The starting design is a nanobody modelled against a restriction endonuclease domain-containing protein from Nitrospirota, or possibly one domain of it. Its CDR3 lies against a target helix and the neighbouring strands, CDR1 meets an aromatic patch, and CDR2 reaches a strand and nearby loops.

Target sequence: MSTITREAGIQTLHDQVVSLVAQRWAKTVPSKVTINTDAERTRWAASDRSYPDVVGWSLSAGRNTIEWIAEVETEESLSEPDTQSRWREDAVLGVPFYLFVPKGHRETAQKLAAITGVTLNCVYEYFFLNATFQLS

Starting nanobody: DVQLVESGGGLVQPGGSLRLSCAASGDTSRIMRMGWYRQAPGKQRELVATILSNGNTNYADSVKGRFTISRDNAKNTVYLQMNSLRPEDTAVYYCNAILISREADPTEYWGQGTLVTVSS

Residues are numbered sequentially along each chain, not by an antibody scheme. All structures here, and all verdicts on whether a change strengthens, weakens or maintains binding, come from computation rather than measurement.

In CDR1, M32 rests against target W25, V29, W68 and Y98, while R33 hydrogen-bonds to the backbone of target P30. In CDR2, S53 hydrogen-bonds to target N121, and N54 and N56 to the backbone of target G94. CDR3 gathers around target W25. Each mutant is made from the running best, initially this design, and compared with it. Replacements are always in the nanobody.

The first mutant combines Y59T and D105L. The backbone of Y59 hydrogen-bonds to target S60, and D105 forms a salt bridge with target R24. Predicted binding is greatly reduced. The model finds no reliable placement for the nanobody. Leucine cannot pair with arginine's charge, a plausible cost, but Y59T may contribute too.

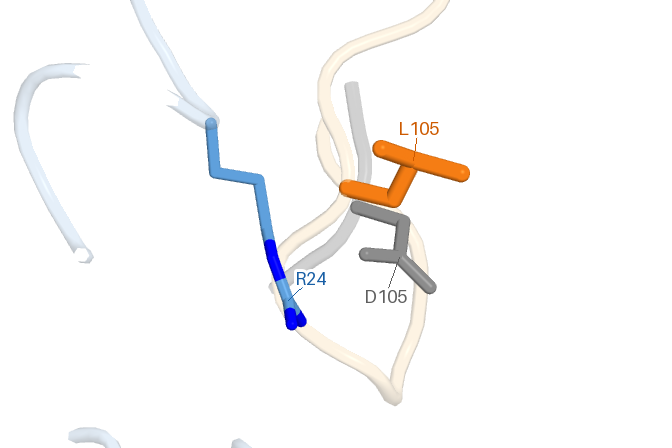
D105L beside target R24, with the old side chain in gray, the new one in orange and target residues in blue. Only one of the repeated predictions is pictured each time, with dashes for its possible hydrogen bonds; the text follows the consensus of the predictions, so the two can differ.

I100V and E103L both fall in CDR3, where I100 lies against target W25 and Y124, and E103 only grazes target R24, L135 and S136. This mutant is predicted to bind far worse. Its position on the target is uncertain. The shorter valine may reach the aromatic rings less well, or the lost charge may matter.

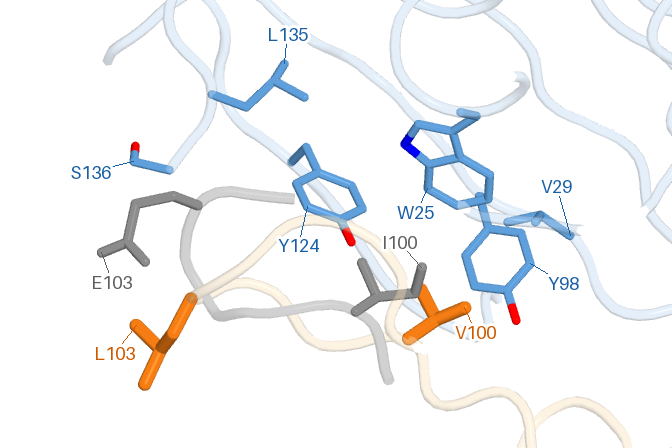
I100V and E103L among target W25, V29, Y98, Y124, L135 and S136.

Y59F removes a hydroxyl from the residue whose backbone bonds to target S60, and P106E replaces a proline nestled against target W25, T28 and V29. By the model, the pair is much less likely to bind. No dependable pose emerges. A charged glutamate seems ill suited to the proline's largely nonpolar site, though it is not tested alone.

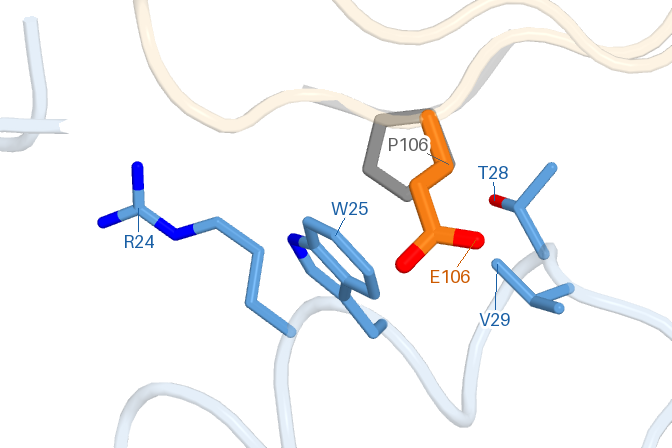
P106E, laid onto the earlier design's pose, with target R24, W25, T28 and V29.

A104G removes a methyl group that touches target Y124 and L135, at a residue whose backbone hydrogen-bonds to target W25. The replacement is predicted to impair binding. Glycine keeps that bond, and the backbones of nanobody I100 and S101 gain bonds to target Y124, but the methyl's packing is gone. The new bonds apparently do not repay that loss and the extra flexibility of glycine.

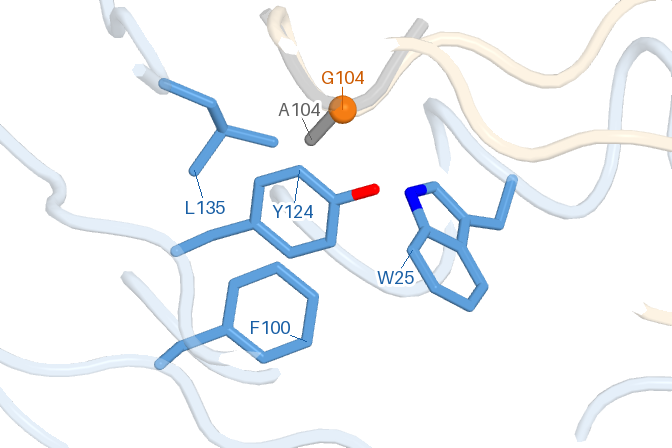
A104G with target W25, F100, Y124 and L135.

T50H comes with L99R. T50, in CDR2, just brushes target E67, and L99, in CDR3, has no lasting target contact. Predicted binding is improved, and this mutant becomes the running best. H50 hydrogen-bonds to target E67 and nanobody R33 gains a salt bridge to it, while I100 loses contact with target Y124. Better pairing of the acidic E67 is a likely reason, although R99, still without steady contact, could help indirectly.

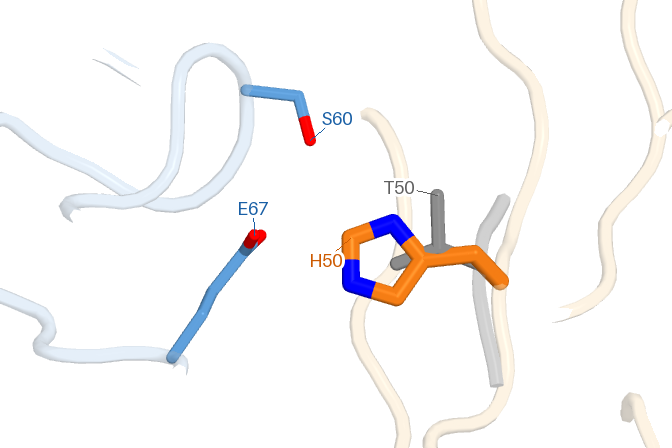
T50H near target S60 and E67.

N54F and N58Y put aromatic rings into CDR2. N54 bonds to the backbone of target G94 and leans on P96, and N58 hydrogen-bonds to target E67. The two are predicted to destabilize the complex severely. The model cannot settle on a pose. Bulky rings may fit poorly where small amides made hydrogen bonds, at either position or both.

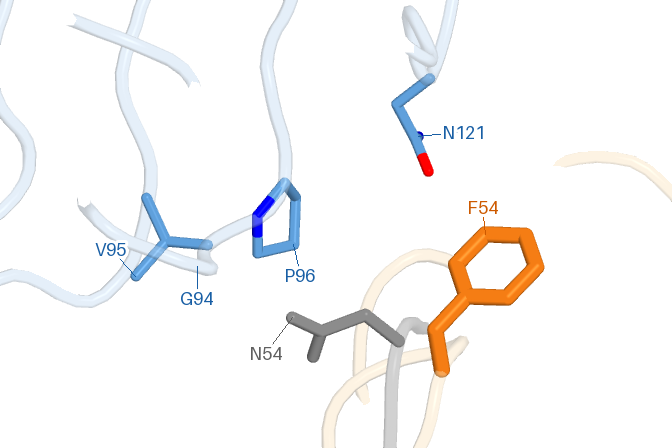
N54F, laid onto the earlier design's pose, with target G94, V95, P96 and N121.

R102S and T107S shorten residues at the edge of the CDR3 contact, where R102 skims target Y124 and S136, and T107 skims target T28. The mutant is predicted to bind better and takes over as the running best. Both serines make the same faint contacts as their predecessors, so the interface does not explain the gain.

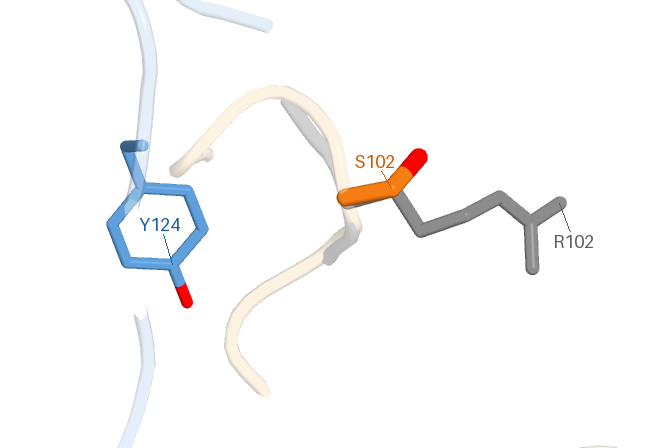
R102S next to target Y124.

The next mutant pairs S101N with P106A. S101 hardly meets target Y124, whereas P106 sits against target W25, T28 and V29. Predicted binding is sharply reduced. A106 holds only T28, and nanobody M32 and R33 lose their packing with target W25 and P30, respectively. N101 gains a backbone bond to target Y124, and nanobody L47 and A104 pick up target S60 and W25. The proline ring may both fill its site and hold the loop in shape, though S101N could share the blame.

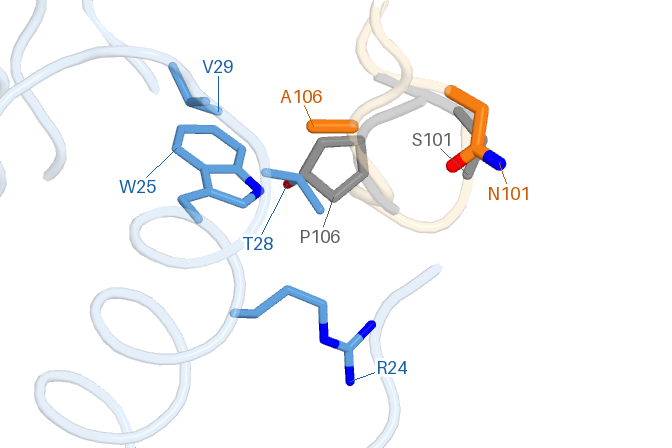
P106A and S101N with target R24, W25, T28 and V29.

S102E and E103S move a negative charge one place along CDR3. S102 lightly touches target Y124 and S136, and E103 is similarly loose against target R24, L135 and S136. Predicted binding is essentially unchanged, and the running best stays. The contacts remain marginal, suggesting that the exact position of this charge matters little.

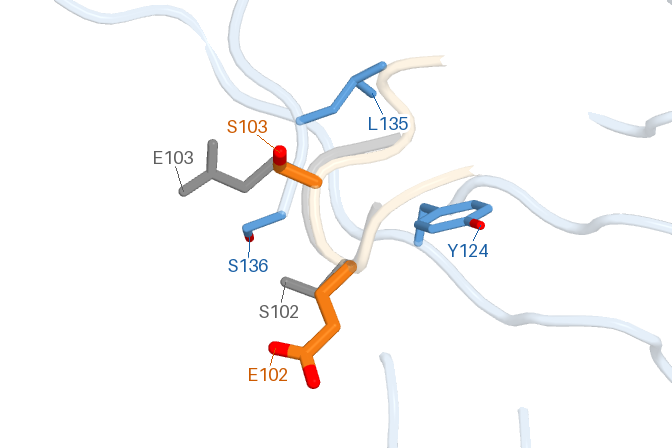
E103S and S102E near target Y124, L135 and S136.

L52A trims a CDR2 leucine that presses against target E67 and P96. By the model, this mutant is more likely to bind, and it is the new running best. A52 only grazes P96, nanobody H50 now lies against target E67, and nanobody N58 loses a hydrogen bond to target S58. The leucine may have crowded the glutamate, so that removing its bulk lets the histidine settle there.

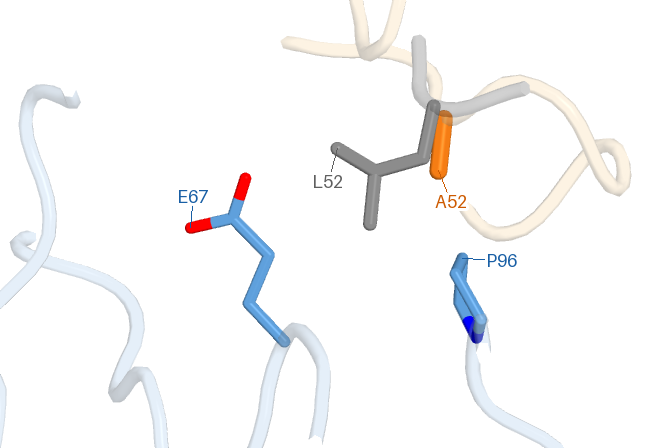
L52A with target E67 and P96.

N54G strips away the side chain that bonds to the backbone of target G94 and rests on P96. The result is predicted to bind much worse. G54 has no steady contact, and nanobody M32 loses target V29, although nanobody N56, N58 and I100 gain contacts with target V95, S58 and Y124, respectively. The asparagine probably anchors CDR2 to this target loop.

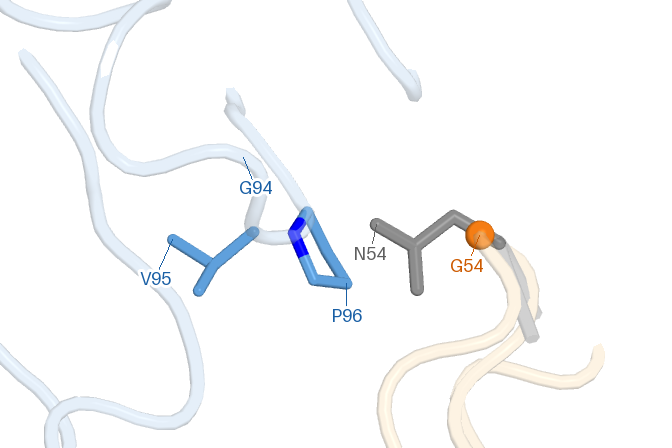
N54G beside target G94, V95 and P96.

I98Q replaces a CDR3 isoleucine that lies against target P30. It is predicted to impair binding heavily. No trustworthy pose is found. A proline ring offers a nonpolar surface, which presumably suits a branched hydrocarbon better than a polar amide.

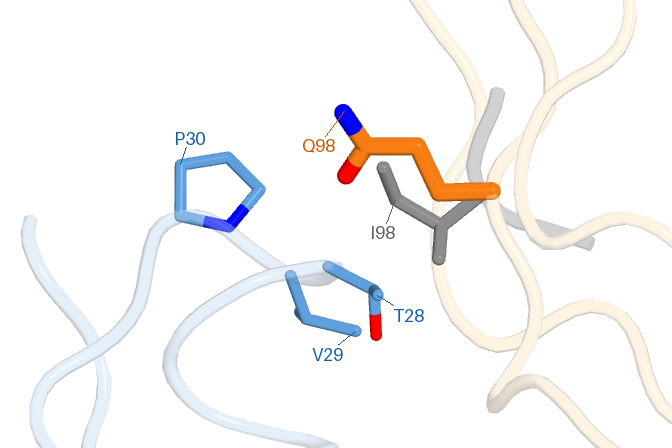
I98Q with target T28, V29 and P30.

N54L exchanges the asparagine that contacts target G94 and P96 for a nonpolar residue of similar size. Predicted binding is reduced. L54 lies against target V95 and P96, but both it and nanobody N56 are left without bonds to target G94. N56 turns to target V95 and the backbone of E67, and nanobody N58 touches target S58. Leucine costs less than glycine did, which suggests that packing helps here but cannot stand in for the hydrogen bond.

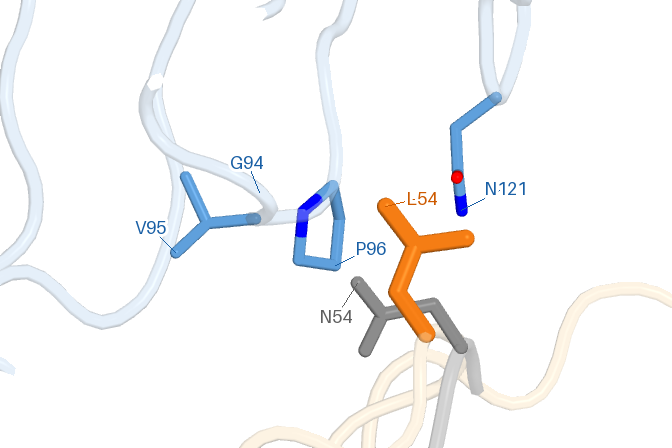
N54L with target G94, V95, P96 and N121.

Y59Q and S102T alter residues now only loosely in touch with the target, Y59 at S60 and S102 at Y124 and S136. The model rates this mutant far less likely to bind. It has no convincing pose, and such slight contacts do not account for so large a drop. Every mutant altering Y59 has fared badly, but each carries another replacement.

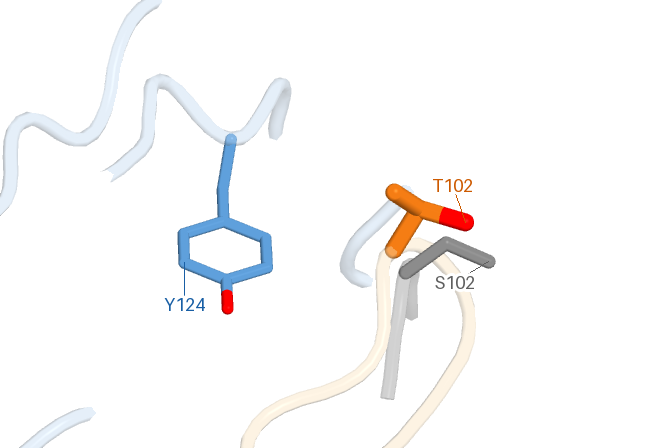
S102T next to target Y124.

S53P and P106L add a proline to CDR2 and take one from CDR3. S53 hydrogen-bonds to target N121, and P106 fits against target W25, T28 and V29. A large destabilization of the complex is predicted. The model cannot place the nanobody reliably. Proline lacks serine's hydroxyl and restricts the backbone, while leucine lacks proline's rigidity, so either could be responsible.

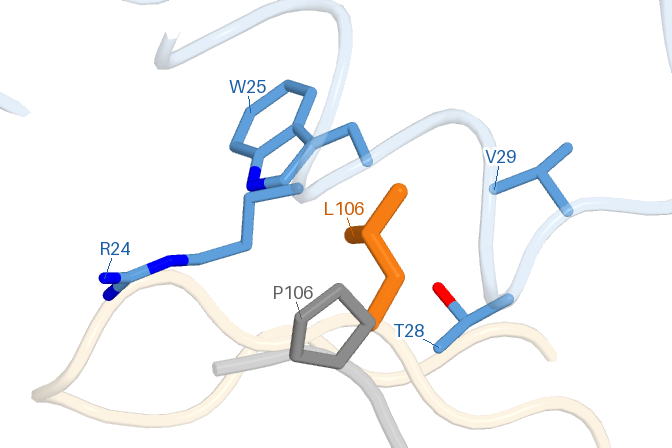
P106L with target R24, W25, T28 and V29.

H50Q replaces the histidine lying against target E67. This mutant is predicted to bind worse. Q50 does hydrogen-bond to E67, so a bond alone seems insufficient. The flat, rigid imidazole may fit against the glutamate better than a flexible amide does.

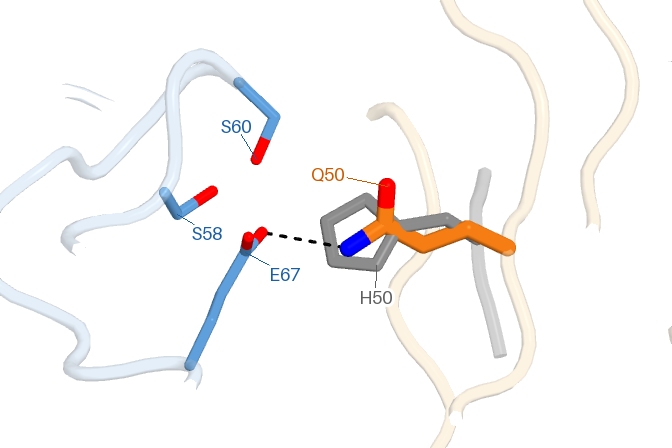
H50Q near target S58, S60 and E67.

N56F is paired with E108T. N56 bonds to the backbone of target G94, and E108 only brushes target T28 and P30. Predicted binding falls steeply. F56 trades its bond for packing against target V95 and P96, and nanobody M32 loses target W25. Nanobody T108 and R33 gain bonds to the backbones of target T28 and P30, respectively. As at position 54, nonpolar contact may be a poor substitute for the G94 bond, though E108T is not ruled out.

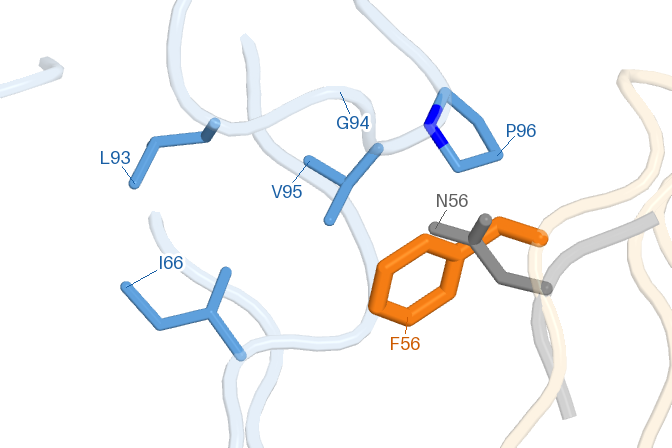
N56F with target I66, L93, G94, V95 and P96.

The best design overall carries T50H, L52A, L99R, R102S and T107S. It is predicted to bind far better than the start, and its modelled interface is confident.

Final nanobody: DVQLVESGGGLVQPGGSLRLSCAASGDTSRIMRMGWYRQAPGKQRELVAHIASNGNTNYADSVKGRFTISRDNAKNTVYLQMNSLRPEDTAVYYCNAIRISSEADPSEYWGQGTLVTVSS

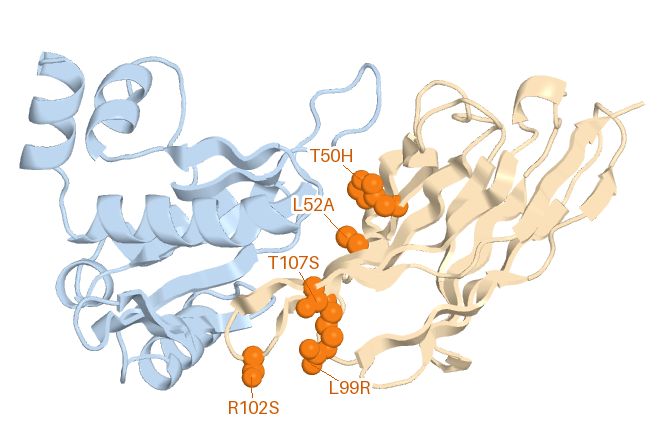
The final complex, with the target in pale blue, the nanobody in pale orange and the side chains that differ from the start as orange spheres.

Against this target, the predictions favor a compact nonpolar surface around target W25, V29 and P30, supplied by nanobody M32, I98, I100 and P106, with the methyl of A104 against target Y124 and L135. They favor small polar side chains in CDR2, with N54 and N56 bonding to the backbone of target G94 and S53 to target N121. At target E67, they favor histidine at nanobody position 50, a salt bridge from R33 and a small residue at 52. Nanobody D105 pairs with target R24, and framework D61 with target R63, although nanobody K64 brings a like charge close to R63.

The clearest things to avoid, by these predictions, are glycine at 54 or 104, leucine at 54, and glutamine at 50 or 98. Keeping S53, N56, N58, Y59, I100, D105 and P106 also looks prudent, though that evidence comes only from paired replacements. Positions 102, 103 and 107 touch the target only lightly and accept serine in the combinations tried.